# Side-chain preferences of a minibinder against phosphoribosyl-AMP cyclohydrolase

A valine at the end of a loop of mostly small and polar residues gave this binding site its hydrophobic centre. It belonged to the target, phosphoribosyl-AMP cyclohydrolase from Actinomycetota, against which variants of an 85-residue helical minibinder were ranked. Nothing was measured, and all structures and effects on binding were computed predictions.

Target sequence: MNELEEGTRLTLDFDKLAGVAATGARVVPVVLQDAGSGEVLFIGYANDQALKATLEERIAVLWSTSRNELWRKGATSGDVLALVDVRVNCEQNSLLYLVDRTTGGACHTNLPSGEARPTCYYRSVTDETTLRHLLQ

Starting binder sequence: GKVKPSFIIALKFLLKAFVKALKAKDPKEAEEAYKPFARFLRKVYGLSPKQAKKAAYAFAEKYGDRVDELTNKDAEKIIKYVKGQ

Predicted starting complex, target first:
């Protein structure tokens, strides 16, 4: 069992953004949201290349700050997020990808059934040290 | 789940990858492109593994050189055919 992804202990990685900044990556955060249900799926990052690819290919394309490369969401799993719309916030420092979950899956983790989780936000913070699973 | 108009975009993306791998004639590359495409077909259209395999190769055979022309209606015809087998 992957304790980080499946456990009930809250262990937030507060160093993540500093690590991204240290790479010199020129990215903005991206929220992915299901266009039909309004459910927020996960966050990622995009640079100009990822945004261009998203608009041209009409699927969610992100930038992997750890791999320093384009990340075509679902290319290896089949859980492709079909693009409905791309929006910006007021100060133009973040993106919203409105998408359709084609297979129903959006997360790299799986439900006990073996199916991809429909969102990466499958655990609720119940106090400063504890998580509770919402999806089974 | 109901198939939405936007799903054709995901189908085309995965089909393009599968066709590219087939043209490269590399069994490993073909398998790596096949798995996500077949999984998509199973989940979206409710196909068995055998039906998904037949559909994947039918899509590649009929639309491999013209993926951008593939419509949801065209896809449904292939899906109905493999389900009737």
């Amino acid at each position: 069992m992957n304790e980080l992804e499946e456990g009930t202990r809250l262990t937030l990685d507060f160093d993540k953004l500093a690590g991204v900044a240290a790479t010199g990556a020129r990215v903005v955060p991206v929220v992915l949201q299901d266009a039909g249900s309004g459910e927020v799926l996960f966050i990622g990052y995009a640079n100009d290349q990822a945004l261009k690819a998203t608009l041209e290919e009409r699927i969610a394309v992100l930038w992997s700050t750890s791999r320093n490369e384009l990340w075509r969401k679902g290319a290896t799993s089949g859980d492709v997020l079909a693009l409905v719309d791309v929006r910006v916030n007021c100060e133009q420092n973040s993106l919203l990808y409105l998408v359709d979950r084609t297979t129903g899956g959006a997360c790299h983790t799986n439900l006990p059934s073996g199916e991809a989780r429909p969102t990466c936000y499958y655990r609720s913070v119940t106090d400063e040290t504890t998580l509770r699973h919402l999806l089974q | 789940g109901k198939v939405k108009p936007s799903f054709i975009i995901a189908l085309k993306f995965l089909l393009k990858a599968f066709v590219k791998a087939l043209k490269a004639k590399d069994p490993k590359e073909a398998e790596e492109a096949y798995k996500p495409f077949a999984r998509f077909l199973r989940k979206v259209y409710g196909l068995s593994p055998k039906q998904a395999k037949k559909a994947a190769y039918a899509f590649a055979e009929k639309y491999g050189d013209r993926v951008d022309e593939l419509t949801n209606k065209d896809a449904e015809k292939i899906i109905k055919y493999v389900k009737g087998q």

In the starting design, binder helix 1 lay across target Val80 and reached Arg58 and Asp100, while helix 2 met the target loops carrying Ala75 to Asp79, Thr102, Thr103 and Glu115. Each mutant carried one swap and was compared with the parent, meaning the best design up to that point.

## The Val80 patch and the adjoining loop

Taken on its own, A10L was predicted to disfavor binding strongly. In the parent, Ala10 of binder helix 1 rested against target Val80 and Thr102. With leucine there, the binder could not be placed reliably on the target, which suggested that a space suited to a methyl group had been overfilled.

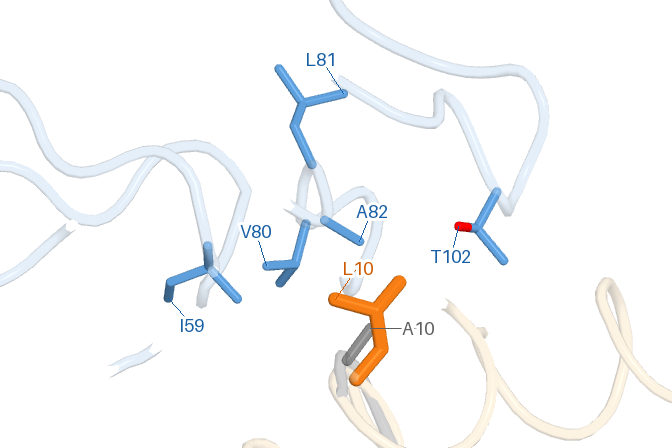
The A10L swap near target Ile59, Val80, Ala82 and Thr102, with the old side chain in gray, the new one in orange and target residues in blue. Dashes in these pictures mark polar contacts in a single prediction; a bond that most other predictions lack is treated as absent in the text.

The modelled grip of the P36R mutant on the target loosened. Pro36 of binder helix 2 had lain against target Ala75, Thr76 and Ser77. Arginine hydrogen-bonded to the backbone of Ala75 and Thr76 and stretched along Thr76 to Gly78. Elsewhere, binder Arg39 gained a salt bridge to target Glu115, and binder Val44 lost target Thr103. The new polar bonds may not have repaid the cost of ordering and desolvating a long, charged side chain.

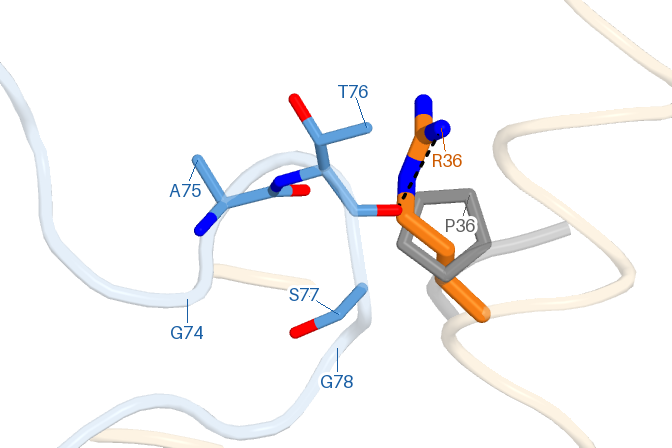
The P36R swap beside target Gly74 to Gly78.

For the A10Y mutant, the predicted strength of binding shrank sharply. No dependable arrangement of the complex emerged to replace the packing of binder Ala10 on target Val80 and Thr102. As with leucine, crowding was the likely cause.

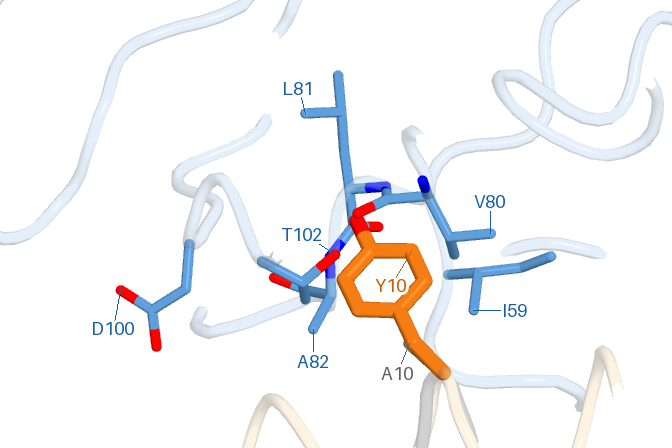
The A10Y mutant laid onto the parent's pose, near target Ile59, Val80, Ala82, Asp100 and Thr102.

## Thr102, Asp100 and the face of helix 1

By itself, V44N appeared to disfavor binding in the model. Val44 of binder helix 2 had touched target Thr103, whereas asparagine formed a hydrogen bond to the backbone of target Thr102. An amide must give up bonds to water to make such a contact, so the exchange may have returned less than the nonpolar packing it replaced.

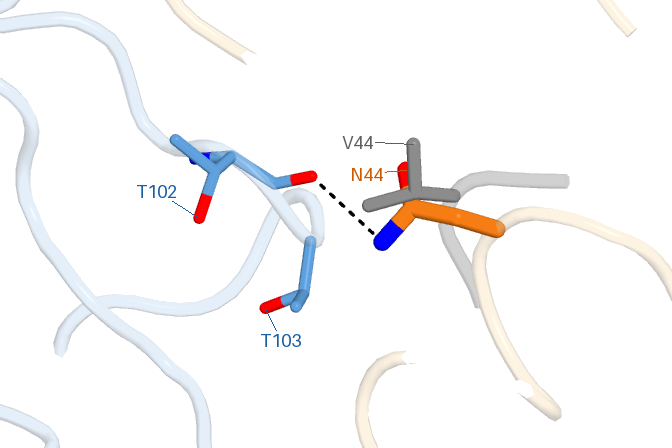
The V44N swap beside target Thr102 and Thr103.

The computed hold of the A10I mutant on the target weakened. Isoleucine kept the contact with target Val80 but met Ala82 in place of Thr102. Binder Lys4 and Ser6 settled against target Asp100, and binder Lys43 moved its salt bridge from target Glu115 to Asp79. Binder Leu14 and Pro36 lost target Val80 and Ser77, respectively. These scattered changes suggested that the interface had shifted to admit the extra bulk.

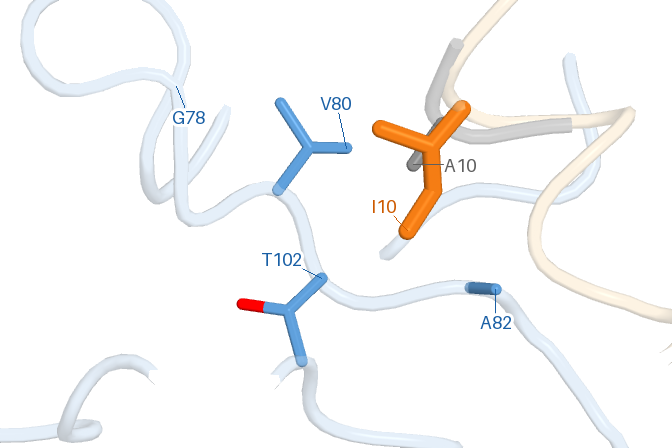
The A10I swap among target Gly78, Val80, Ala82 and Thr102.

For the S6V mutant, the expected strength of binding fell. Ser6 of binder helix 1 had hydrogen-bonded to target Asp100. Valine merely rested against Asp100 and Ala82, and binder Phe40 lost its contact with target Thr102. The carboxylate was probably better served by a hydrogen-bond donor than by a hydrocarbon neighbour.

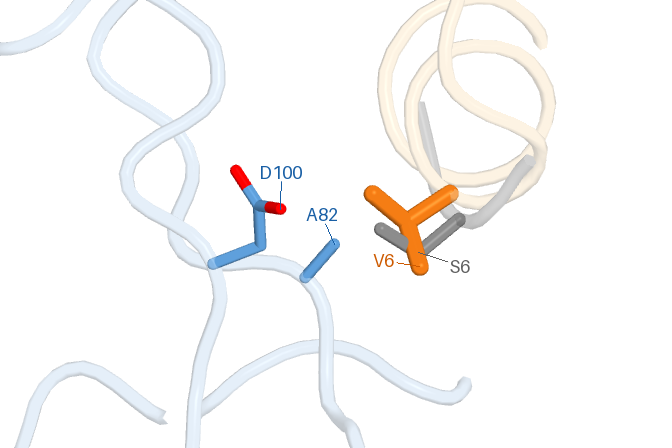
The S6V swap beside target Ala82 and Asp100.

Considered alone, L14P was predicted to disfavor binding severely. Binder Leu14 had covered target Gly78 and Val80, and the mutant yielded no trustworthy bound structure. Proline lacks both the reach of leucine and the backbone amide hydrogen needed within a helix, so it probably removed packing and distorted helix 1 as well. The starting design remained the parent.

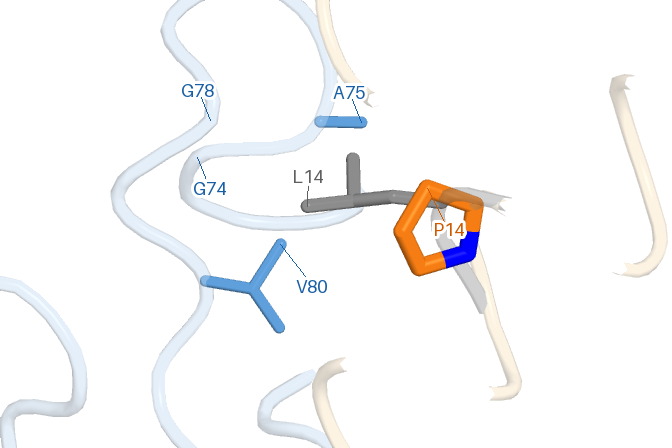
The L14P swap near target Gly74, Ala75, Gly78 and Val80.

## The loop from Ala75 to Asp79

The predicted grip of the R39K mutant on the target tightened. Like the arginine before it, lysine on binder helix 2 formed a salt bridge with target Asp79 and a hydrogen bond to the backbone of Ser77. Binder Pro36 lost target Ser77, and binder Val44 lost target Thr103. The smaller charged group may have fitted the loop more easily, although the contacts did not explain the gain. R39K was carried forward.

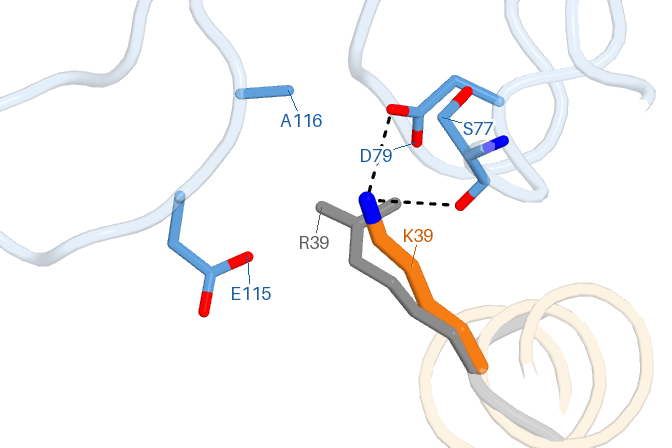
The R39K swap with target Ser77, Asp79, Glu115 and Ala116.

For the A17Q mutant, the modelled strength of binding persisted at about the parent's level. Neither alanine nor glutamine at this helix 1 position made a lasting contact with the target. Binder Phe7 picked up target Arg101 without evident benefit, and the swap was not kept.

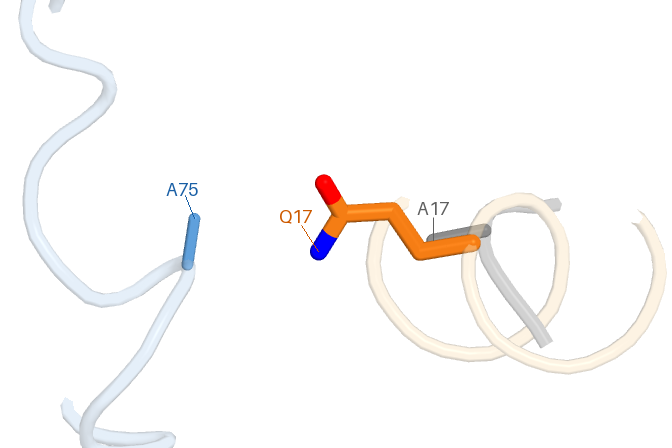
The A17Q swap near target Ala75.

As the only change to the Lys39 parent, P36R was predicted to disfavor binding strongly. The proline had packed against target Ala75 and Thr76, whereas arginine hydrogen-bonded to the Ala75 backbone and lay along Thr76, Ser77 and Gly78. This stretch offered no acidic side chain to balance the charge and seemed to suit the compact ring, though the contacts left the larger penalty unexplained.

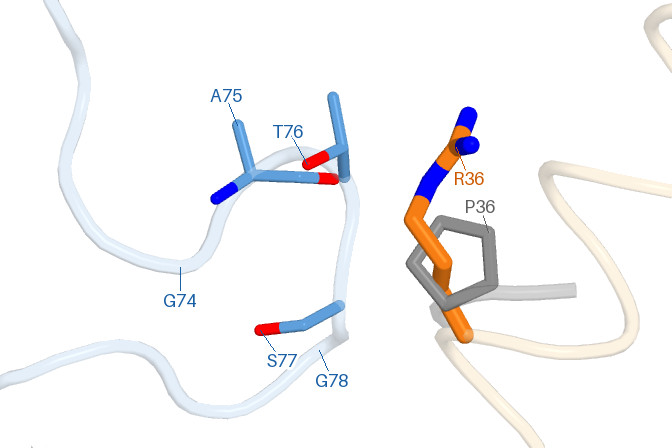
The P36R swap in the Lys39 parent, beside target Gly74 to Gly78.

## Helix 3 and the Arg58 edge

The computed grip of the K62V mutant on the target became firmer. Position 62, in binder helix 3, had no stable contact with the target before or after the swap. At the interface, however, binder Phe7 gained packing against target Arg101, and binder Phe40 against target Thr103. The effect was presumably indirect, perhaps through the way the binder's helices sat together. K62V joined R39K in the parent.

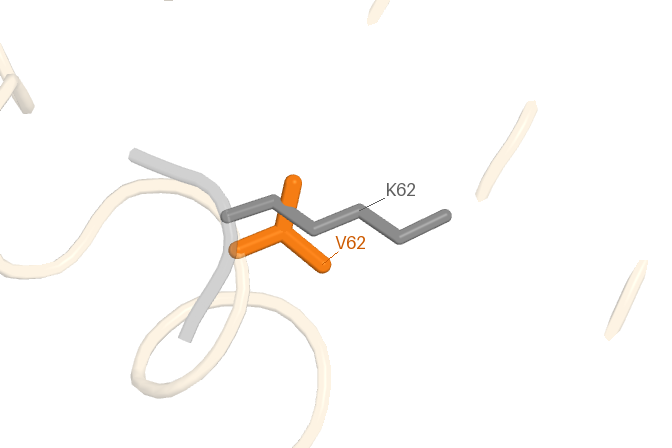
The K62V swap, with no target residue close enough to be drawn.

For the I9Y mutant, the predicted strength of binding grew. Tyrosine on binder helix 1 leaned on target Arg58, as isoleucine had, and binder Phe7 gained a contact with target Asp100. A side chain with some polar character may have been a better neighbour for the charged arginine than a purely aliphatic one. The parent now carried I9Y/R39K/K62V.

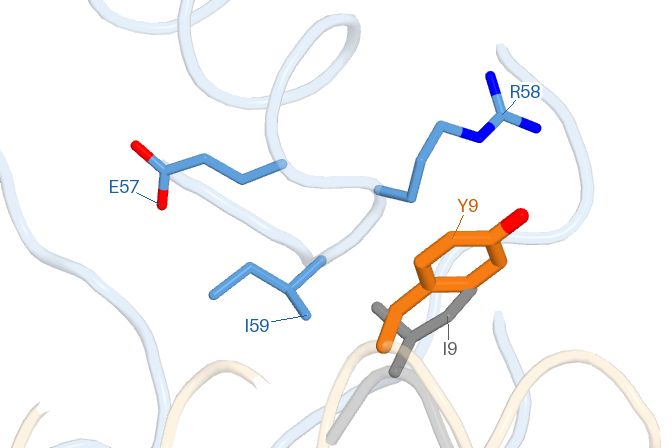
The I9Y swap beside target Glu57, Arg58 and Ile59.

## Thr76, Arg58 and Val80

Introduced alone into this parent, P36R appeared to disfavor binding in the model. In place of the proline's packing on target Ala75 and Thr76, arginine bonded to the Thr76 backbone and touched Thr76 and Gly78, while binder Lys39 gained target Thr103. Arginine had thus ranked below proline in three backgrounds, despite adding hydrogen bonding to the loop each time.

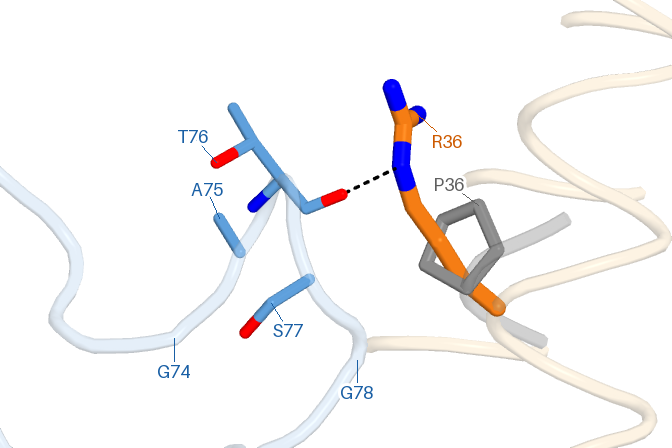
The P36R swap in the I9Y/R39K/K62V parent, beside target Gly74 to Gly78.

The modelled grip of the Y9N mutant neither tightened nor loosened appreciably. Asparagine maintained the contact with target Arg58, so an aromatic ring did not seem necessary. The result fitted the idea that polarity, or simply the removal of the β-branched isoleucine, lay behind the earlier gain. The parent kept Tyr9.

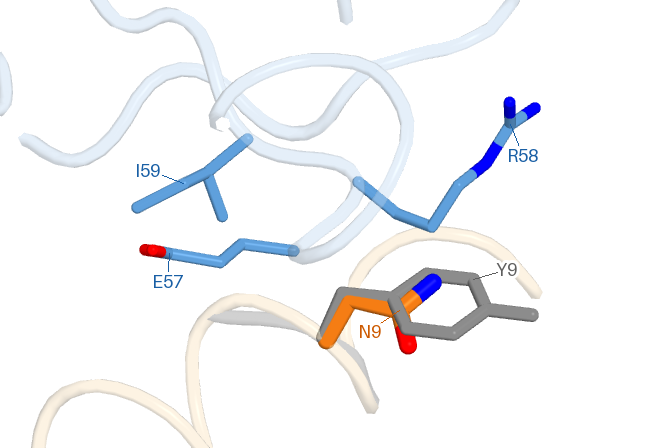
The Y9N swap beside target Glu57, Arg58 and Ile59.

For the L14N mutant, the computed strength of binding declined. Binder Leu14 had sat against target Val80, which the polar asparagine only grazed, and binder Pro36 lost its contacts with target Ala75 and Thr76. Together with the proline result, this suggested that a helix-compatible hydrophobic side chain here helped seat the binder on the loop.

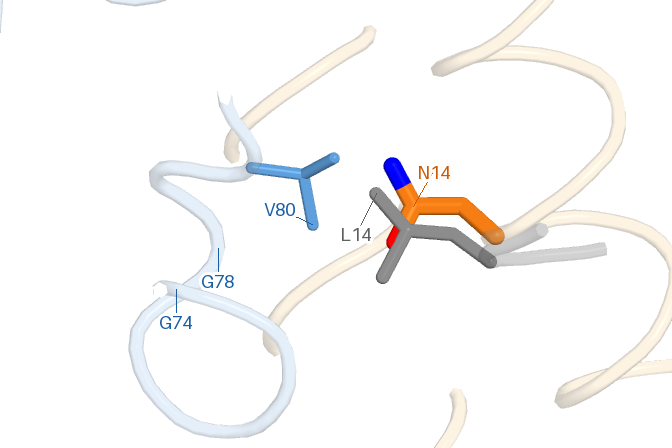
The L14N swap near target Gly74, Gly78 and Val80.

## The Asp100 strand and helix 4

Taken on its own, S6R appeared to be binding-neutral in the prediction. Arginine replaced the hydrogen bond from binder Ser6 to target Asp100 with a salt bridge and also lay against target Ala82 and Val84. Since valine had fared worse, the position seemed to depend more on a polar partner for Asp100 than on size. Serine was retained.

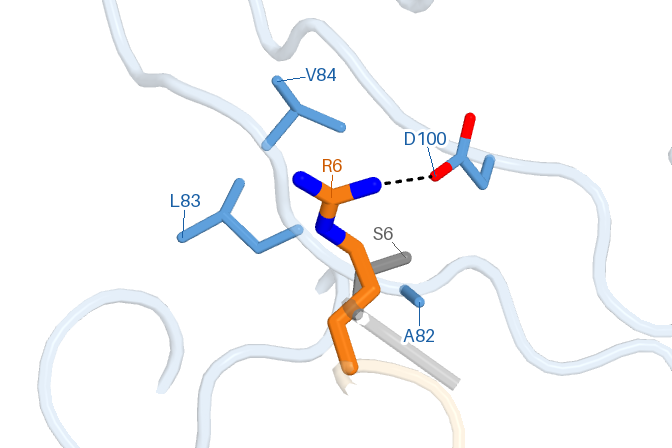
The S6R swap with target Ala82, Leu83, Val84 and Asp100.

The expected hold of the I79L mutant on the target was essentially unchanged. Neither residue at this position in binder helix 4 engaged the target steadily, and an exchange between similar hydrophobic side chains probably disturbed little. The swap was not adopted.

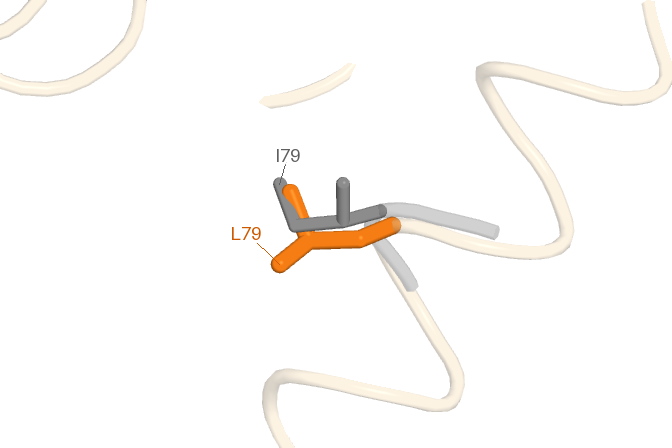
The I79L swap, with no target residue near enough to be shown.

## The interface as a whole

The best design overall carried I9Y/R39K/K62V. It ranked far above the starting design in predicted binding, and its interface was modelled with confidence.

Final binder sequence: GKVKPSFIYALKFLLKAFVKALKAKDPKEAEEAYKPFAKFLRKVYGLSPKQAKKAAYAFAEVYGDRVDELTNKDAEKIIKYVKGQ

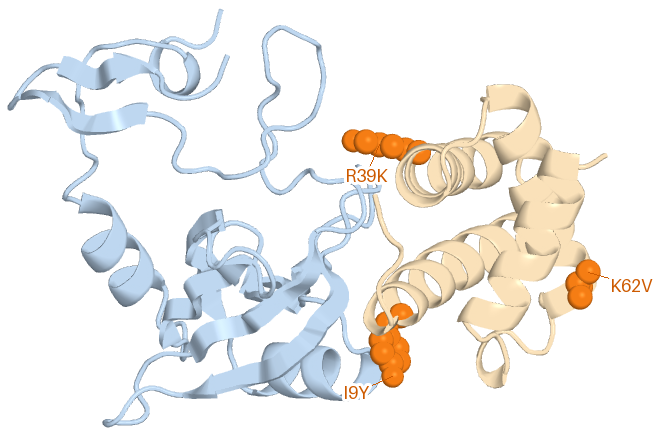
The whole final complex, with the target in pale blue, the binder in pale orange and the side chains that differ from the start as orange spheres.

The predictions favored a close hydrophobic fit around target Val80, supplied by a small alanine at binder position 10 and a leucine at 14. Binder Phe13 completed this patch against target Ile59, Arg72, Ala75 and Val80, while binder Phe7, Phe40 and Val44 gathered at target Thr102. The phenylalanines were never varied, so their importance was inferred from contacts alone. At binder position 36, compact proline was preferred against target Ala75 and Thr76.

Around this core, the predictions favored polar partners for the target's charges: serine or arginine at binder position 6 for Asp100, lysine over arginine at 39 for Asp79, and tyrosine or asparagine at 9 beside Arg58. Binder Lys4 and Lys43, also untested, formed salt bridges to target Asp100 and Glu115, respectively. Away from the interface, valine was preferred to lysine at binder position 62. The binder changes predicted to be worth avoiding were added bulk at 10, proline or asparagine at 14, valine at 6, arginine at 36 and asparagine at 44, the last two even though they made new hydrogen bonds to the target backbone.